A minibinder against a putative PDDEXK endonuclease from Endozoicomonas

Target sequence: MSINSRQKGAAAEREFCKELLSLADIKLVRNLEQTRSGGFDLIPENQAQAQSWPWAIEVKRYASVTDSKIHGWLKQAVEQAELADKTPVLAYRADRQEWKVMLPVGQWNITPVPRGVEAYQWVTVDMGLASVVLAGSLNLQTTESMHRR

Starting binder, 93 residues: MEKYIEMIEAGLAQLAKSEDPEIQEFYQKMSEKFKEKLAEAKEKGDEEILMDFLVELVLEGLKLAAKLKKQGQLDELIEIWLFLINFFPIKIN

A model of the two together, with the target as the first chain:
């Protein structure tokens, strides 16, 4: 039982990464060096991109999805992002449905920095829109460096 | 309520100068709707109206960005992303 759950989790991550690569030409890989507490990081294979990658993406693939499951997964995503000092993202998929991605919206230049799931305004989008956000963070960092003269 | 107003105004100001007709159309449409939502939020004392508008603004901006990307309009995509980044809690550097 637990072996099948772990294999499903790894397969879900590979499925998500394959679709993101197709949509945004970003190759995310599982960072196995961060497995000590049972967590994996999805990071760009490209080292320069990985250094500036701000997202902690939690990936869930299940037969069915409920609001209660989503809330629990958001809590997990936020906890993992806090540990990594990154911005939380939740990607999930039910059987026979497309991927959905929950993105945190809001301005975070306030003090004190909000924590927990309730600190975020969550927006649910499809993979096409999510790919713009995830890839866009890399383009902005490059553009800012080039335009900082 | 004031923080949402400032955030939305700062974002839209980045698009006001755009030469692209689709970005200008988006800017004019969203600015007009913002004025309506702001008036409603102040009348009702309801900050949630602006939070809901912010979500709509981000979603419509993402749709425009996806369209510009598909059309290969890279400079315009960067303009939209500079607008969109204001609404995500991304740590830069």
């Amino acid at each position: 039982m637990s072996i099948n759950s772990r294999q499903k989790g790894a397969a879900a991550e590979r499925e998500f990464c394959k679709e993101l690569l197709s949509l945004a030409d970003i190759k995310l890989v599982r960072n196995l060096e961060q497995t000590r507490s049972g967590g994996f990081d999805l990071i760009p294979e490209n080292q320069a991109q990985a250094q500036s990658w701000p997202w902690a993406i939690e990936v869930k693939r299940y037969a069915s999805v409920t609001d209660s499951k989503i809330h629990g997964w958001l809590k997990q995503a936020v906890e993992q992002a806090e540990l990594a000092d990154k911005t939380p993202v939740l990607a999930y998929r039910a059987d026979r449905q497309e991927w959905k991605v929950m993105l945190p919206v809001g301005q975070w230049n306030i003090t004190p920095v909000p924590r927990g799931v309730e600190a975020y305004q969550w927006v649910t989008v499809d993979m096409g829109l999510a790919s713009v956000v995830l890839a866009g963070s890399l383009n902005l960092q490059t553009t800012e460096s080039m335009h900082r003269r | 309520m004031e923080k949402y107003i400032e955030m939305i105004e700062a974002g839209l100001a980045q698009l006001a100068k755009s030469e692209d007709p689709e970005i200008q159309e988006f800017y004019q449409k969203m600015s007009e709707k913002f004025k309506e939502k702001l008036a409603e939020a102040k009348e009702k004392g309801d900050e949630e109206i602006l939070m809901d508008f912010l979500v709509e603004l981000v979603l419509e901006g993402l749709k425009l960005a996806a369209k510009l990307k598909k059309q290969g309009q890279l400079d315009e995509l960067i303009e939209i992303w500079l607008f969109l980044i204001n609404f995500f809690p991304i740590k830069i550097n």

The site on the endonuclease combined a helical face bearing L129, V132 and V133, strands carrying W55, L103 and V123, and a loop through V105 and G106. The binder approached it mainly with its third and fourth helices and its C-terminal tail. All structures and outcomes described here were predicted by a model, and none was measured. Each candidate was made from the best design so far, called the parent, and compared with it.

The candidate L54→F/V58→Y/W81→L was far inferior by the score. In the parent, binder W81 lay against target V133, G136 and L140 and hydrogen-bonded to the G136 backbone, while binder L54 and V58 faced target V105. No reliable pose emerged for the candidate. Leucine lacks the indole's hydrogen-bond donor, and the new rings may have crowded target V105, but these effects could not be separated.

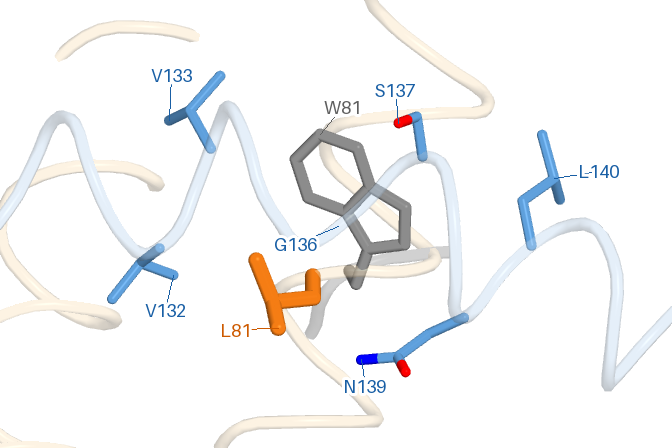
Binder W81→L is shown near target V133, G136 and L140, with the old side chain gray, the new one orange and target residues blue. Only one of the repeated predictions is pictured each time, with dashes for its possible hydrogen bonds; the description keeps to bonds found in a majority of the models.

F87→M alone was also far inferior, leaving the binder's placement uncertain. Binder F87, on the fourth helix, had made a backbone-to-backbone hydrogen bond with target G106. Methionine offers the same backbone groups, so the ring may have helped hold them in position.

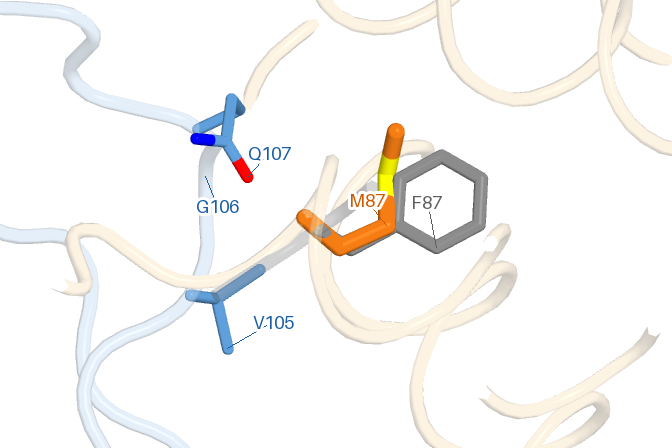
Binder F87→M is shown beside target V105, G106 and Q107.

With K63→R/F88→Y/I90→M, the design scored far below the parent. Binder K63 had rested on target L129, binder F88 on target L103 and V133, and binder I90 on target P54 and W55. A tyrosine hydroxyl could be costly to bury in such nonpolar surroundings, although there was no dependable structure to test that inference.

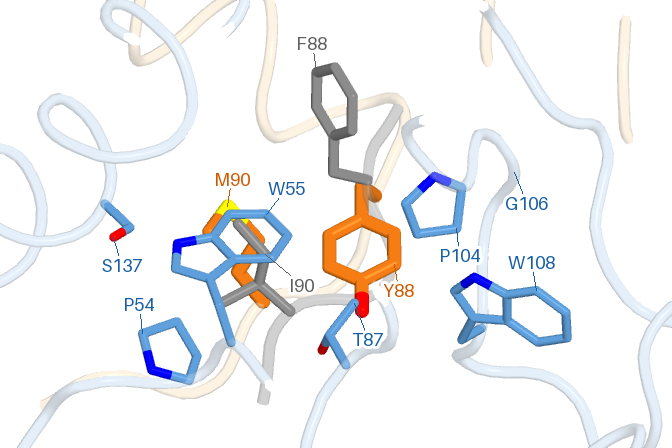
Binder F88→Y/I90→M is overlaid on the parent's pose near target P54, W55 and P104.

V58→E/K69→S/F88→L proved far inferior and gave no convincing complex. It put a charge at a position that had faced nonpolar target V105, removed the lysine that bonded to the backbone of target L23, and shrank binder residue 88. Any of these might have mattered.

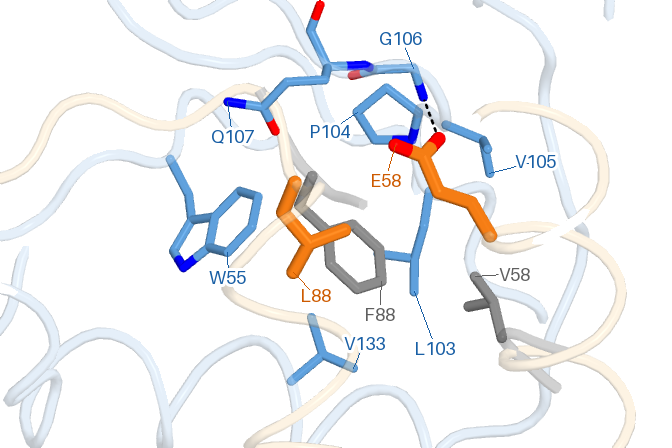
Binder V58→E/F88→L is shown with target L103, V105 and V133.

The single replacement F87→K was far inferior by the score, and its contacts could not be assigned. Both a charged and a nonpolar flexible chain had now failed to stand in for binder F87, suggesting that the ring's shape mattered.

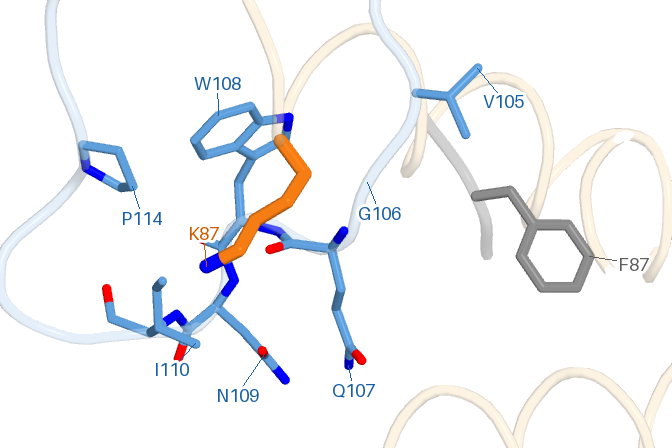
Binder F87→K is overlaid on the parent's pose near target G106, Q107 and W108.

V55→R/L62→Q/F87→I/K91→S likewise fell far below the parent, without a trustworthy pose. Binder L62 had nestled against target L129, V132 and V133, an unlikely setting for an amide. Binder V55 had met target Q121 and V123, and binder K91 had formed a salt bridge with target D85. With the ring at binder position 87 also gone, no single cause could be identified.

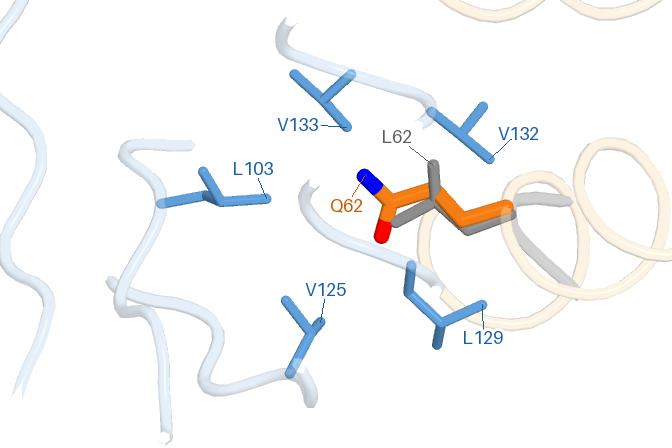
Binder L62→Q is overlaid on the parent's pose beside target L129, V132 and V133.

For K69→M/I78→Q/F88→T, the result was far inferior and the complex poorly defined. Binder I78 had only grazed target T143. Methionine could not reproduce the lysine's hydrogen bond, and threonine offered much less surface than phenylalanine to cover target L103 and V133.

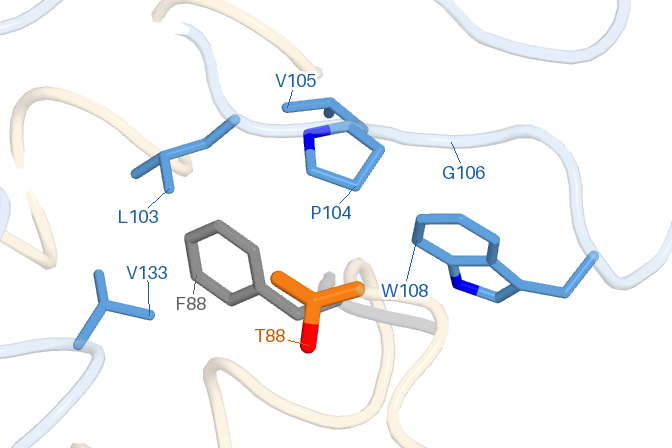
Binder F88→T is shown with target L103, P104 and V133.

K35→P/D75→S/P89→K/K91→D was far inferior, with no reliable placement. Binder K35 and D75 had no lasting target contacts, though proline might have disrupted the second helix. In the tail, binder P89 had fitted against target T87, P104 and Y120, and aspartate at binder position 91 reversed the charge that had paired with target D85.

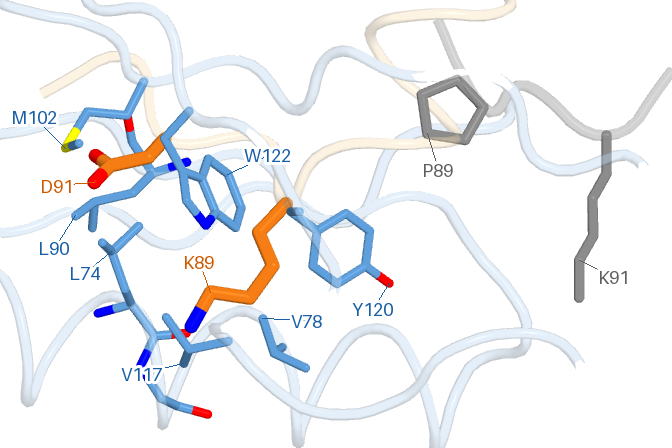
Binder P89→K/K91→D is overlaid on the parent's pose, with target M102, Y120 and W122 drawn.

K3→N/V55→I/W81→Y/I90→T came out far inferior, and the binder found no settled position. Binder K3, on the first helix, had merely brushed target Q107, and isoleucine kept binder position 55 nonpolar. Tyrosine may not have reached the target G136 backbone as the indole did, and threonine offered less nonpolar surface to target P54 and W55. The candidate could not distinguish these possibilities.

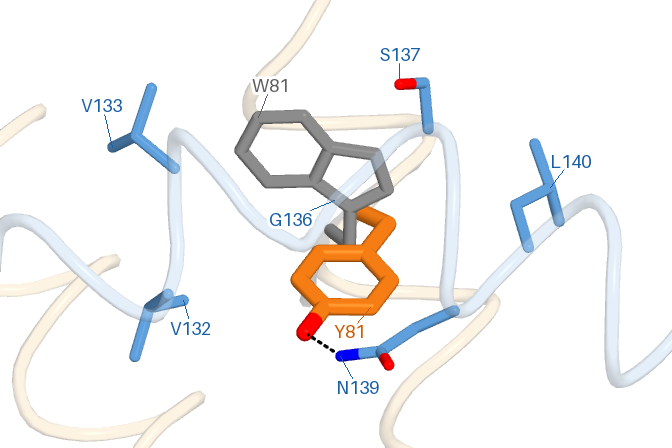
Binder W81→Y is shown with target V133, G136 and L140.

By itself, P89→T was far inferior by the score. No firm pose was obtained, but the result isolated binder P89 as important. Its ring both supplied a compact packing surface and restricted the backbone, perhaps aligning the backbone hydrogen bond to target T87.

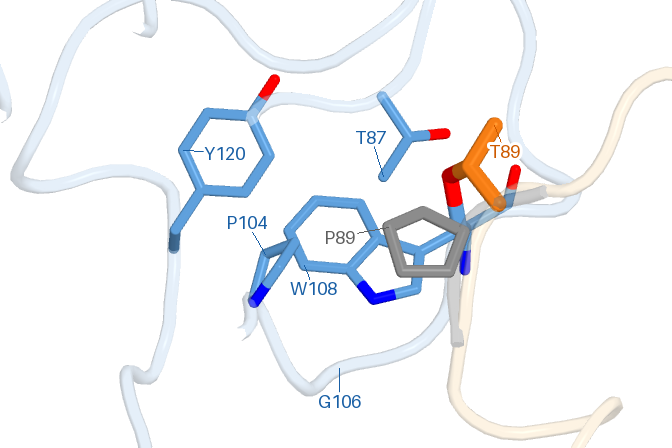
Binder P89→T is shown near target T87, P104 and Y120.

The single replacement A66→L was superior by the score and became the parent. The alanine, on the binder's third helix, had scarcely reached target L129 and V132. Leucine lay against both and against target G128, apparently filling spare room and extending the nonpolar contact made by binder L62 one turn away.

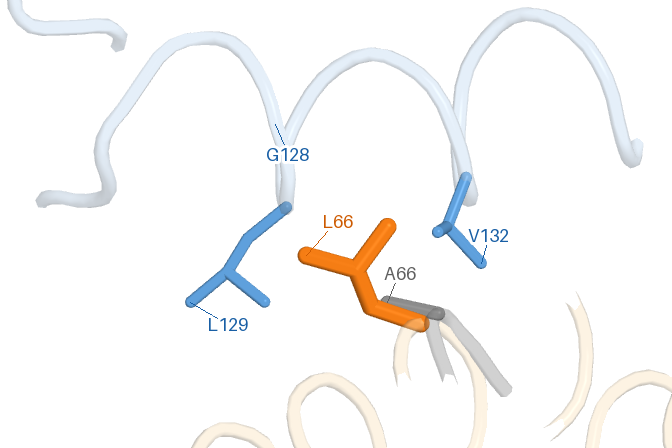
Binder A66→L is shown beside target G128, L129 and V132.

P89→N was far inferior to this new parent. Asparagine kept the backbone hydrogen bond to target T87 and added a hydrogen bond to target Q107, but gave up the proline's packing against target T87, P104, G106 and Y120. Binder M7 also lost touch with target G106 and Q107. The added polar contact seemed a poor exchange for the proline's fit and rigidity.

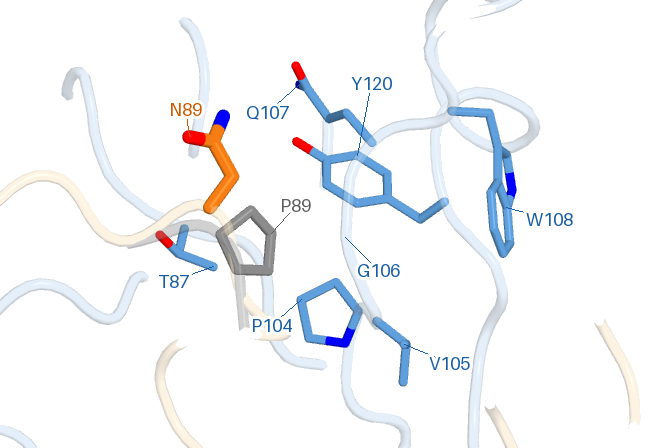
Binder P89→N is shown with target T87, P104, Q107 and Y120.

M7→N/I85→S/N86→Q proved superior and was carried forward. On the first helix, binder position 7 traded packing against target G106 and Q107 for a hydrogen bond to target N109 and contact with I110. On the fourth helix, binder Q86 kept the backbone bond with target W108 and also hydrogen-bonded to N109, while binder S85 surrendered most of the isoleucine's contact with target W108 and L140. Amides pair readily with one another, so the bonds to target N109 may have outweighed the lost packing, though no replacement was tested alone.

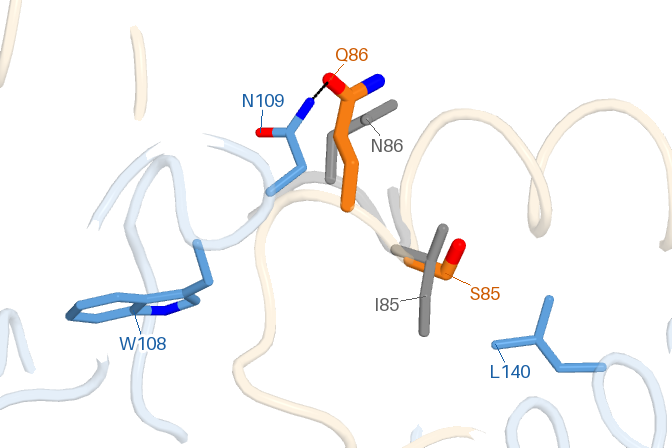
Binder I85→S/N86→Q is shown near target W108, N109 and L140.

With Y4→F/M51→Q/V55→I/L77→N, the design was again superior and became the parent. The pose shifted, and binder residue 4 moved from target Q107 and I110 to Q121. Binder Q51 hydrogen-bonded to that same glutamine, which methionine had hardly reached, and the larger binder I55 added target V105 to its contacts. Binder position 77 stayed clear of the target. The hydrogen bonds from binder K69 and W81 disappeared, so neither appeared indispensable. V55→I had also been part of a far inferior candidate, a reminder that a group's outcome says little about any one member.

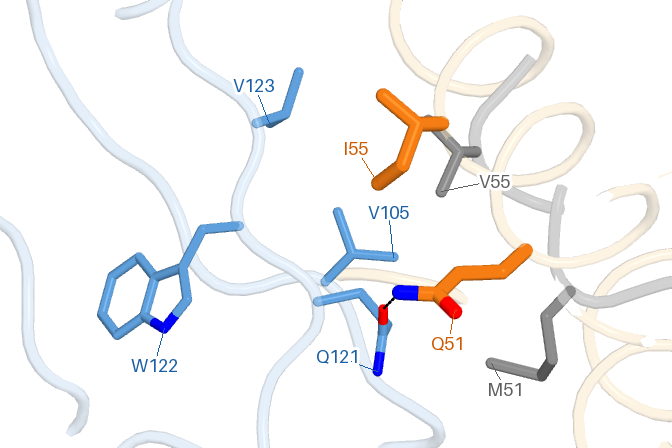
Binder M51→Q/V55→I is shown with target V105, Q121 and V123.

L59→R/A65→L/L66→S was far inferior by the score. In an altered pose, binder R59 bonded to the backbone of target T124, while binder L65, like the alanine before it, only skimmed target V132. Serine at binder position 66 lost the leucine's close fit against target G128, L129 and V132, and binder L62 parted from L129. Uncovering this nonpolar face was a plausible cause.

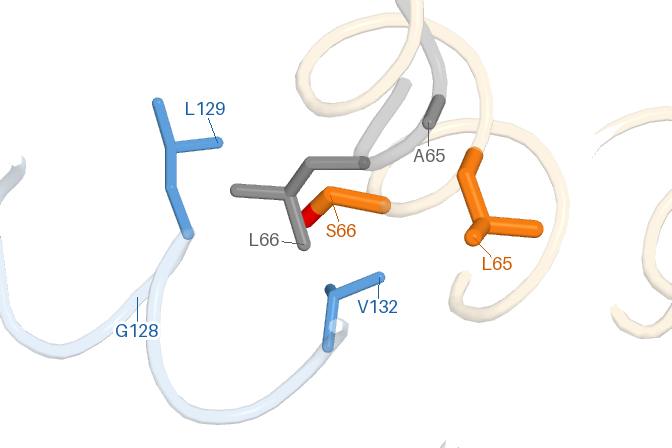
Binder A65→L/L66→S is shown beside target G128, L129 and V132.

The candidate K63→V/A65→Y/K91→Y was far inferior as well. Binder V63 still met target L129 and binder Y65 now rested on target V132, but binder Y91 made only glancing contacts around target G136. The binder shifted, separating its L54, I55 and L66 from target V105, Q121 and G128, respectively. The added bulk may have unseated the third helix.

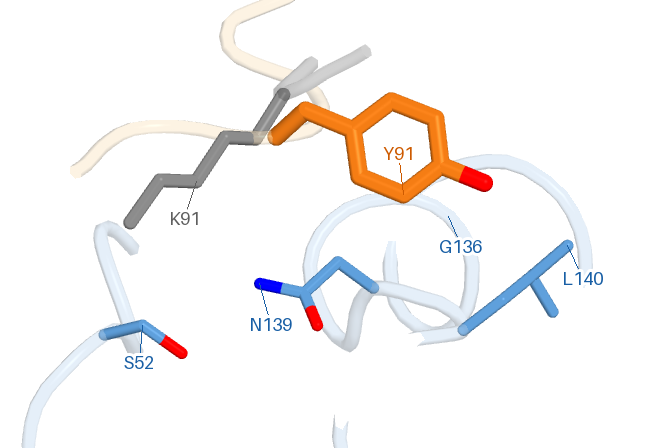
Binder K91→Y is shown with target S52, G136, N139 and L140.

K63→I/F87→M/P89→K scored far below the parent. Binder I63 kept little contact with target L129, and binder M87 retained the backbone bond to target G106 but not the ring's packing against V105. The parent's P89 by now lay against target P54, W55, T87 and W108, with a backbone hydrogen bond to target S137. Of these partners, lysine kept only W108. The result agreed with the earlier single replacements at binder positions 87 and 89.

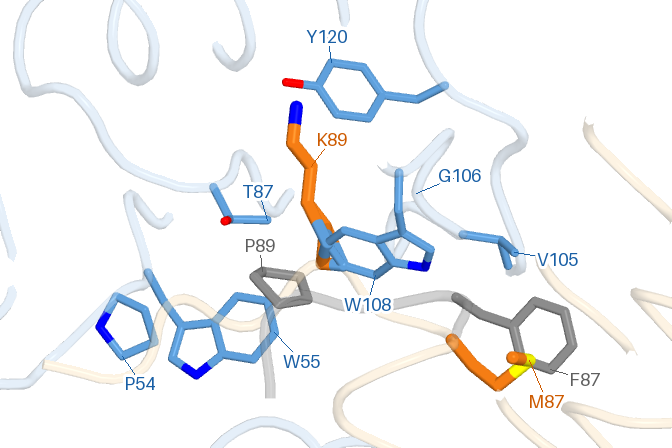
Binder F87→M/P89→K is shown near target P54, W55, V105 and W108.

L54→M/K69→R/K91→N was superior by the score and was retained. Binder M54, longer and more flexible than leucine, kept contact with target V105 and reached W108 and Q121. Binder R69 hydrogen-bonded to target S131, which lysine had only brushed. The parent's K91 no longer paired with target D85 and was almost idle, whereas asparagine made a backbone-to-backbone bond with target G136, bonded to the S137 backbone and lay against S137 and N139. All three positions gained contacts, so the credit could not be divided.

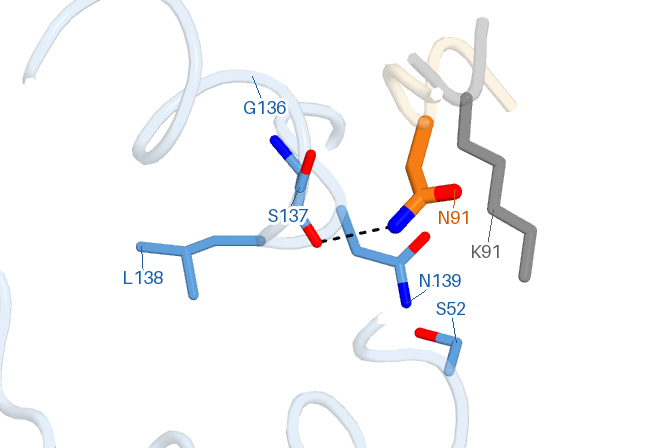
Binder K91→N is shown with target G136, S137 and N139.

This last candidate was the best overall, far superior to the start by the score and with a confidently predicted interface. It carried Y4→F/M7→N/M51→Q/L54→M/V55→I/A66→L/K69→R/L77→N/I85→S/N86→Q/K91→N.

Final binder: MEKFIENIEAGLAQLAKSEDPEIQEFYQKMSEKFKEKLAEAKEKGDEEILQDFMIELVLEGLKLALKLRKQGQLDENIEIWLFLSQFFPININ

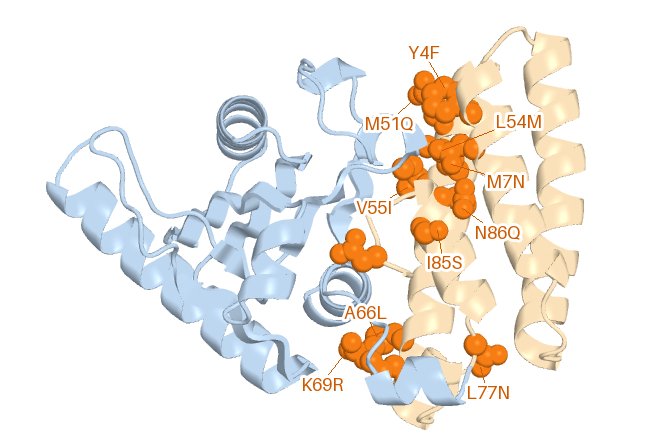
The final complex is shown with the target pale blue, the binder pale orange and the side chains that differ from the start as orange spheres.

The predictions favored a nonpolar stripe along the binder's third helix, with M54, I55 and V58 around target V105, and binder L62 and L66 on the target face bearing L129 and V132. Leucine at binder position 66 was the only gain demonstrated in isolation. They also favored keeping binder F87 beside target V105 and G106, binder F88 among target W55, L103 and V133, and a rigid proline at binder position 89. Binder W81 remained over target V132 and G136, although the evidence for it, as for F88, came only from combined replacements.

Around this core, the better designs placed hydrogen-bonding side chains, with binder N7 at the target Q107 backbone, binder R69 at target S131 and binder N91 at target G136 and S137. The predictions argued most clearly against replacing binder F87 or P89. Less directly, they disfavored polar or charged residues at binder positions 55, 58, 62, 66 and 88, and added bulk at position 65.